User: The target is a peptidase S53 activation domain-containing protein from unclassified Theionarchaea, possibly a single domain of it: MKKFEEISAEVILKSQSGRSLADTDVITAENIDEFMPTAETISEAKRHLQELGFTVVQSGVTLTIMGKLERFKEVFKVEMTLEKDEQTGNVAVHSEGESVIPDSLKNVVENVVFLGPPELF

The starting design is a 90-residue minibinder: SSSEERFSELLAKFINRLQRFFRERRKKGKLKIDEKDAKYWIIILAFLLAQHGLSNEEIGEELLEKVIKMLKEGHSLEEALNFIREYFNQ

A model of the two together, with the target as the first chain:
Amino acid sequence: MKKFEEISAEVILKSQSGRSLADTDVITAENIDEFMPTAETISEAKRHLQELGFTVVQSGVTLTIMGKLERFKEVFKVEMTLEKDEQTGNVAVHSEGESVIPDSLKNVVENVVFLGPPELF
Amino acid sequence: SSSEERFSELLAKFINRLQRFFRERRKKGKLKIDEKDAKYWIIILAFLLAQHGLSNEEIGEELLEKVIKMLKEGHSLEEALNFIREYFNQ
């Protein structure tokens, strides 16, 4: 059985205004730009994540990154395990505690959402 | 900038639609992730859908409704996200 070597995560970037879509109740076409990261924020986040050893597989308003589970645990100071559902074969990531955003990312990253390994076809 | 205005409009539209859907699911006891995680998932899904909708708004809207249908049918948020990604990698 092949061991799962990498997992993915979605990275939520900080907005130019400092306001978060996650904290805002009313979103319109007129106000949504206040919640978008700048191109500079996207570029800086990508560079720092690559320096931390992650692969950036998609960039935009959020970033999709991949890396080894141990790297995520080390960088984000979080305990994580992979659990396989023996009936479905699906693998889920379980984490304990809140992730800590490292200093090099604090100005550009709002949050990280951990996902399991990429699904096989 | 015209493309940026269309992206902003699509993103707002898709965020609001997903917010409404998640709100309905929580009221019915069918959404088990916490509220903060749900908000981040809404952002993730809406962004990806709006990004694809820039090439064709009608396709973005169709994918949004397909994602909602998948979630109603019991597919996971991760499955819905992967569906969107794979649609445009063909």

Where do they meet?

Reply: Binder helix 1 lies against target Leu21, Ile27, Ile32 and Met36. Helix 2 crosses target Ala22, Val61 and a strand surface bearing Ile12 and Val113, while helix 4 reaches target Glu10, Thr64 and Leu115. All structures and binding effects here are computed, not measured.

User: What does Q19N do in binder helix 1?

Reply: It is predicted to be neutral, so the starting design remains the parent, the best candidate so far. Gln19 only grazes target Thr24 and Asp25, so the shorter asparagine probably gives up little by losing touch with them.

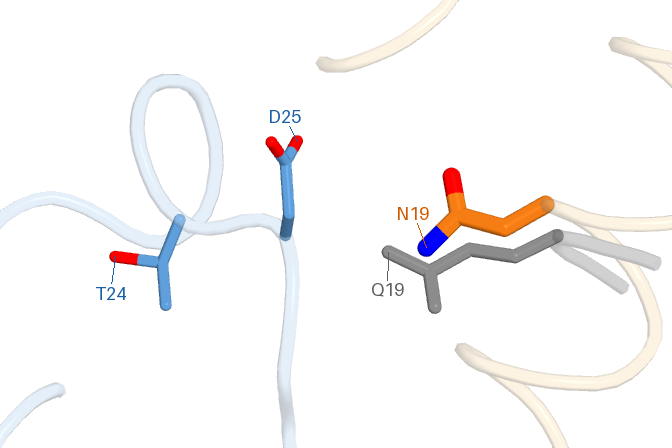
Q19N near target Thr24 and Asp25, with the old side chain gray, the new one orange and target residues blue. In every panel, a dashed line is a polar contact in that particular model; the discussion ignores those that don't recur across predictions.

User: What about Q51Y with R85Y?

Reply: The pair is predicted to weaken binding and is dropped. Position 51 in helix 2 skims target Ser59 either way. In helix 4, Arg85 has a salt bridge to target Glu10 and a hydrogen bond to Thr64, whereas Tyr85 merely brushes target Gln58. That loss is a plausible cause, though the two mutations are not separated.

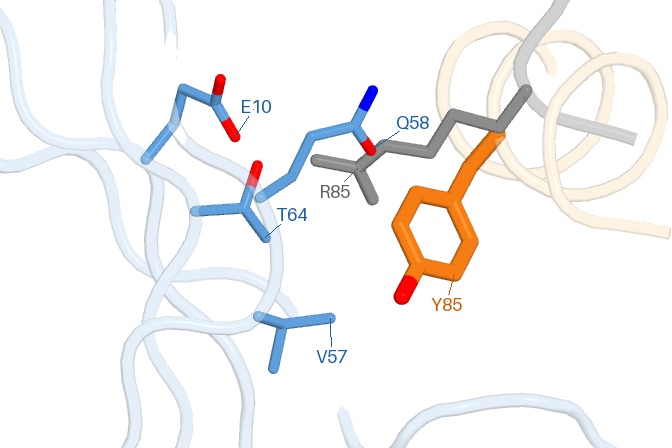
R85Y with target Glu10, Gln58 and Thr64.

User: And E79A in helix 4?

Reply: Predicted binding is unchanged, and the parent stays. Alanine removes a negative charge near target Glu119 and makes no lasting contact, which suggests that this repulsion costs little.

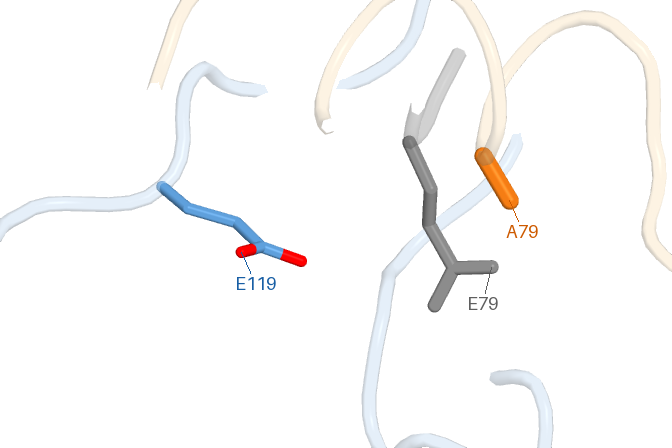
E79A beside target Glu119.

User: How does I43Y fare in helix 2?

Reply: It is predicted to be deleterious and is not kept. Ile43 rests against target Leu21 and Ala22, while tyrosine trades Ala22 for Val61. Helix 1 also loses contacts with target Leu21, Ala29 and Asp33, so the bulky ring may disturb the neighboring helix.

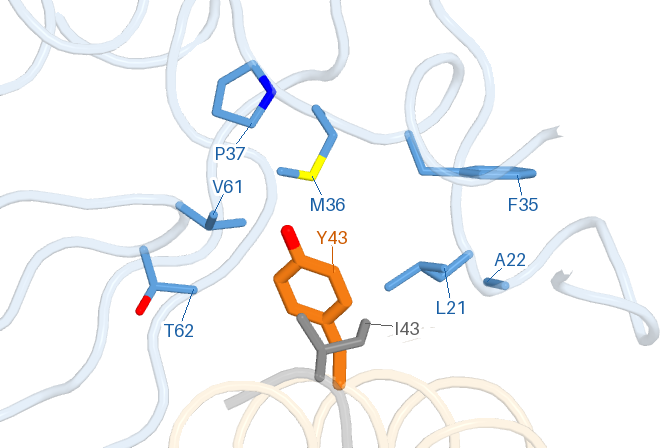
I43Y among target Leu21, Ala22 and Val61.

User: What happens with L11R in helix 1?

Reply: This mutation is predicted to diminish binding sharply, so Leu11 stays. Leucine nestles against target Ile32 and Met36. The arginine candidate cannot be placed reliably on the target, leaving its contacts unknown, but a long, charged side chain probably suits that hydrophobic patch poorly.

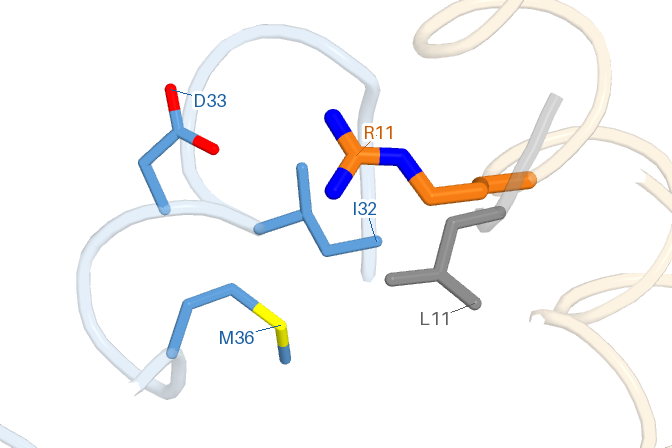
L11R with target Ile32, Asp33 and Met36.

User: And L81F in helix 4?

Reply: It is predicted to strengthen binding, and this candidate becomes the parent. Phenylalanine keeps leucine's contact with target Leu115 and extends to Glu10. Binder Arg85 loses its links to target Glu10 and Thr64, so the ring's broader packing appears to outweigh them.

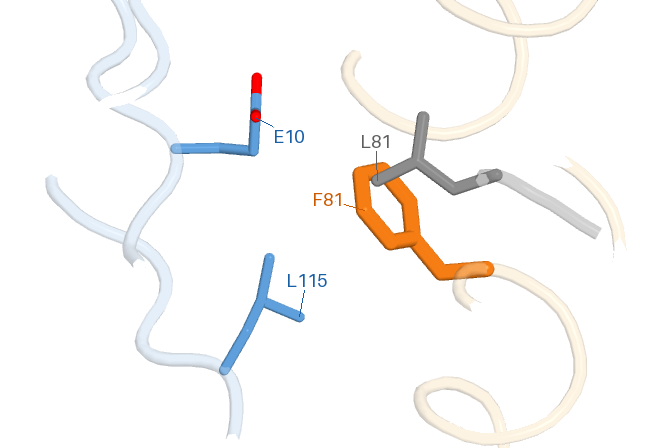
L81F with target Glu10 and Leu115.

User: What does Y40N do in helix 2?

Reply: The predicted effect is neutral, and Tyr40 stays. Tyrosine lies against target Ile12, Glu110 and Asn111, hydrogen bonding to Glu110. Asparagine touches target Ile12, Asn111 and Val113 and bonds to Asn111 instead, which may make up for the missing ring. Binder Lys39 loses its hydrogen bond to the target Ala22 backbone.

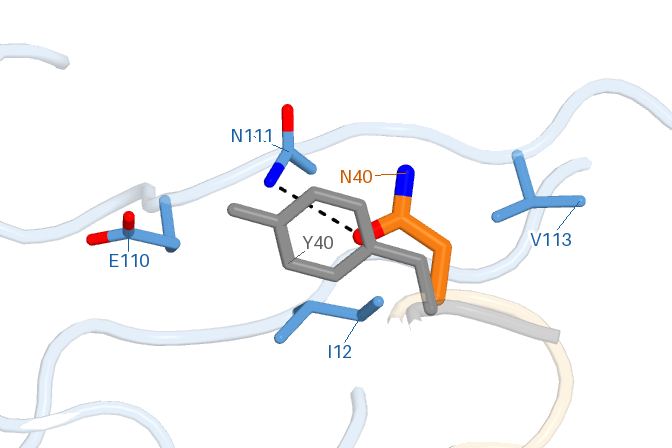
Y40N among target Ile12, Glu110, Asn111 and Val113.

User: How about N89D, near the binder's C-terminus?

Reply: No change in binding is predicted, so the parent stands. Neither side chain engages the target steadily. A hydrogen bond in the parent, from binder Glu78 to the target Gly116 backbone, disappears without apparent cost.

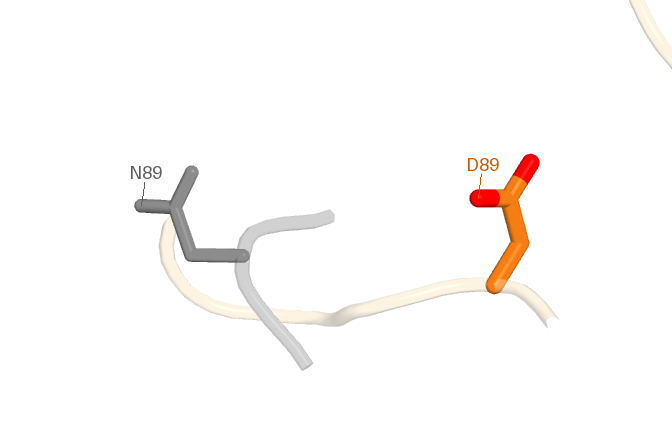
N89D, with the old binder laid onto the new pose and no target residue near enough to draw.

User: And Q51M?

Reply: It is predicted to be neutral and is not adopted. In this parent, Gln51 hydrogen bonds to target Gln58, while methionine finds no stable partner, so that bond seems dispensable. Elsewhere, binder Tyr40 gains contact with target Val113, and binder Lys39 loses its backbone bond to target Ala22.

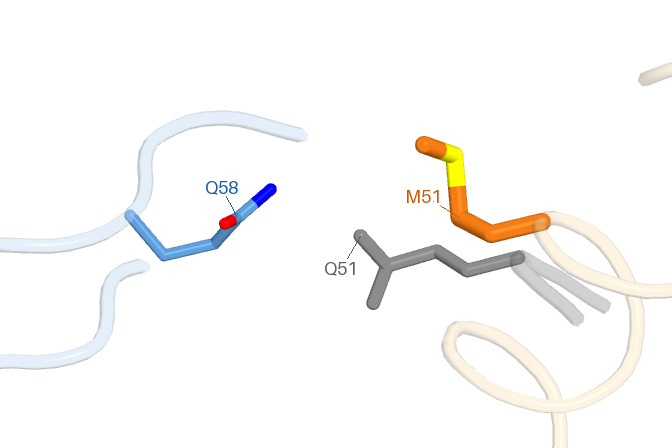
Q51M beside target Gln58.

User: What if Q51S is combined with E78F?

Reply: Together they are predicted to diminish binding, and neither is kept. Ser51 loses the bond to target Gln58. In helix 4, Phe78 retains target Leu115 but gives up glutamate's contact with Ala92 and its bond to the Gly116 backbone. Each bond also vanishes in neutral candidates, so the cause could be their joint loss, the lost packing or a poorly fitting ring.

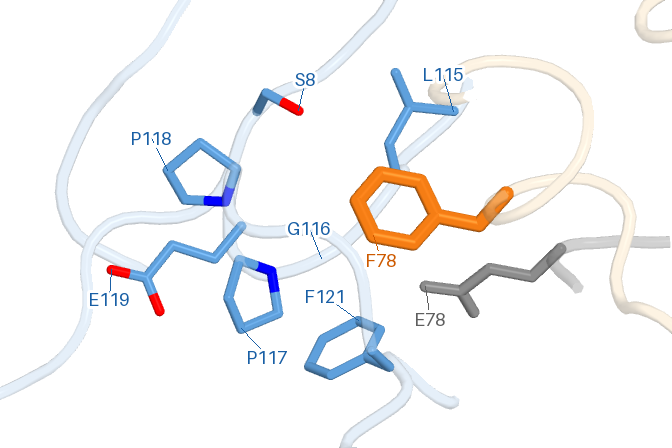
E78F near target Leu115, Gly116 and Pro117.

User: What does R23Y do in helix 1?

Reply: Binding is predicted to stay about the same, leaving the parent in place. Neither residue has a persistent target contact, and the bond from binder Glu78 to target Gly116 again drops out.

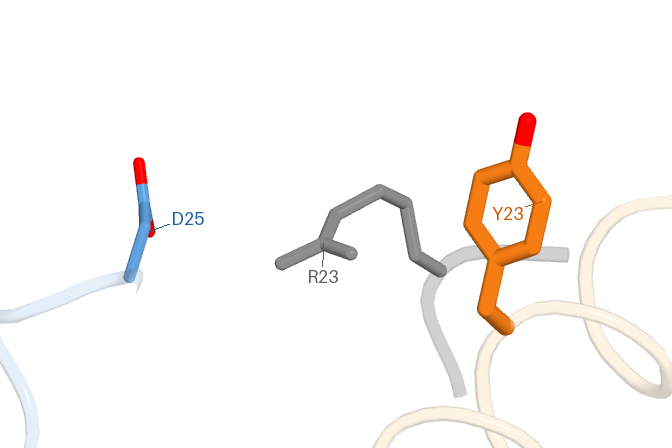
R23Y near target Asp25.

User: And Y40V?

Reply: It is predicted to be strongly deleterious and is discarded. Valine keeps only target Ile12, losing Glu110 and Asn111. Since asparagine is tolerated here, the likely problem is the missing polar contact more than the smaller size. Binder Glu35 also comes near the like-charged target Asp25, and binder Glu78 loses its backbone bond.

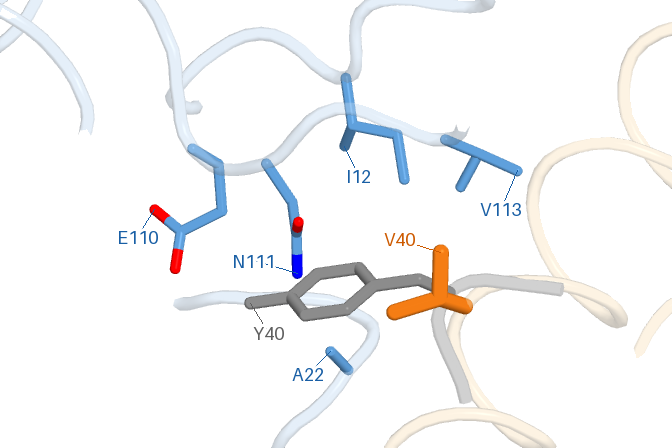
Y40V with target Ile12, Glu110 and Asn111.

User: How does N16L fare in helix 1?

Reply: The prediction is neutral, so Asn16 remains. Its hydrogen bond to the target Ile27 backbone gives way to a glancing touch from leucine, suggesting that the bond adds little.

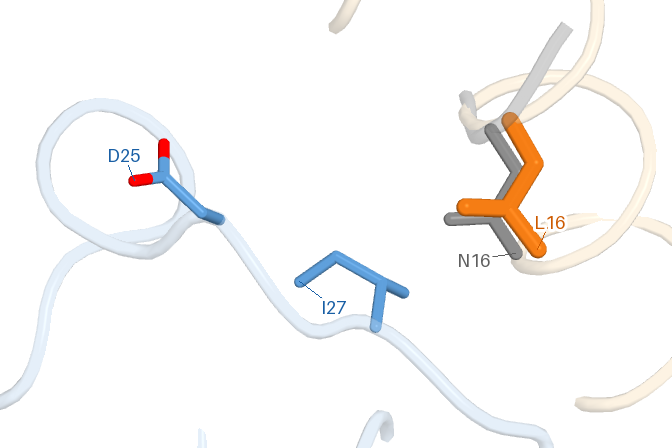
N16L near target Asp25 and Ile27.

User: What about K39R with F81Y?

Reply: This pair is predicted to boost binding and gives the new parent. In helix 2, Arg39 preserves lysine's packing and backbone bond at target Ala22 and adds a salt bridge to Asp25. Tyr81 still lies against target Glu10 and Leu115, and its hydroxyl allows a hydrogen bond to Glu10. Binder Arg85 regains target Glu10 and Thr64 and also bonds to Gln58. Both mutations complement acidic target residues, but neither can be credited alone.

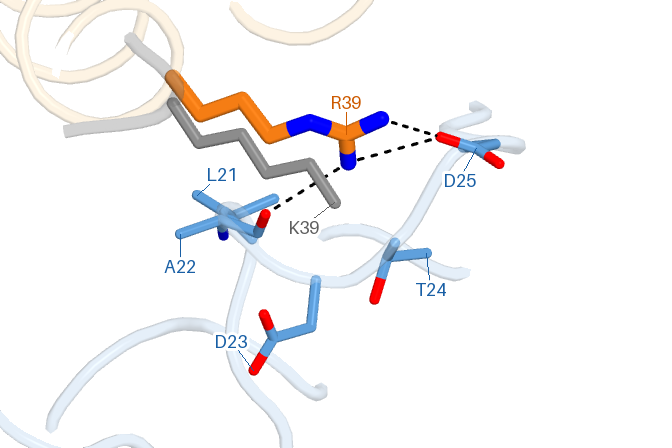
K39R with target Ala22, Asp23, Thr24 and Asp25.

User: And F47N in helix 2?

Reply: It is predicted to be beneficial, making this candidate the parent. Like phenylalanine, asparagine sits against target Gly60 and Val61, but it also hydrogen bonds to Thr62 and the backbone of Ser59 and Val61. Its amide probably satisfies polar groups that a phenyl ring cannot. Binder Leu11 gains contact with target Val61, binder Gln51 switches from target Gln58 to Ser59, and binder Arg85 lets go of Gln58.

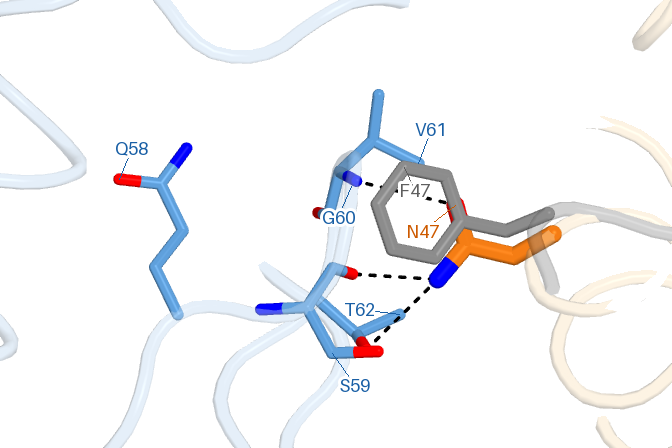
F47N beside target Ser59, Gly60, Val61 and Thr62.

User: What does Q19R do?

Reply: It is predicted to be neutral and is not carried forward. Where glutamine only skims the target, arginine hydrogen bonds to the backbone of Leu21, Thr24 and Asp25. However, binder Glu9, Ala12 and Lys36 lose their packing against target Ala29, Thr28 and Ala22, respectively, which may cancel the gain.

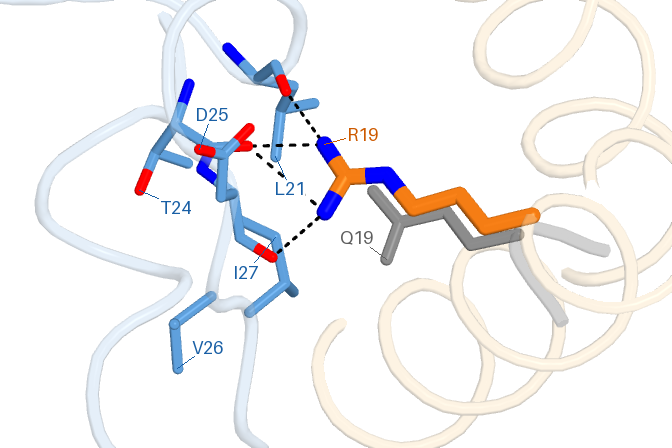
Q19R with target Leu21, Thr24 and Asp25.

User: Which candidate is best overall?

Reply: The one carrying K39R, F47N and L81Y relative to the start, with a confidently modelled interface and much stronger predicted binding: SSSEERFSELLAKFINRLQRFFRERRKKGKLKIDEKDARYWIIILANLLAQHGLSNEEIGEELLEKVIKMLKEGHSLEEAYNFIREYFNQ

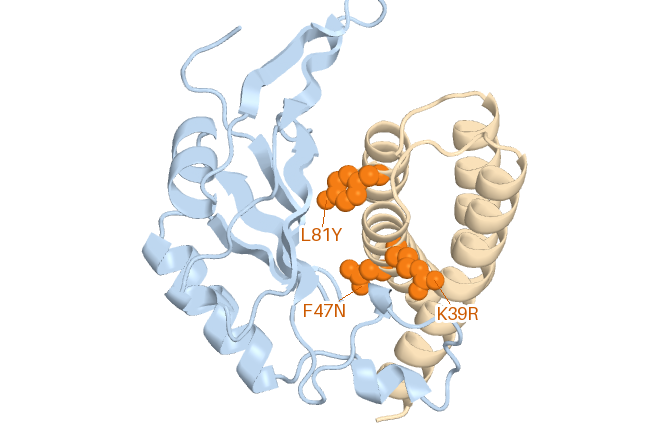
The final complex, with the target pale blue, the binder pale orange and side chains that differ from the start as orange spheres.

User: So what does this target want from a binder?

Reply: The predictions favor hydrophobic packing combined with well-placed polar groups. Aliphatic side chains suit binder position 11, against target Ile32, Met36 and Val61, and position 43, against target Leu21 and Ala22. Binder Trp41 and Ile44 cover the strands around target Val113, though no mutation tests them.

Position 47 favors an amide that bonds to the target's Ser59 to Thr62 stretch. Position 40 appears to need a hydrogen bond to target Glu110 or Asn111, which tyrosine and asparagine can supply. Position 81 favors an aromatic ring over target Glu10 and Leu115, with the best result from tyrosine there alongside Arg39 facing target Asp25.

The predictions argue against arginine at 11, tyrosine at 43, valine at 40, and the pairs Q51Y with R85Y and Q51S with E78F. The single mutations tried at 16, 19, 23, 51, 79 and 89 matter little, even when they add or remove hydrogen bonds.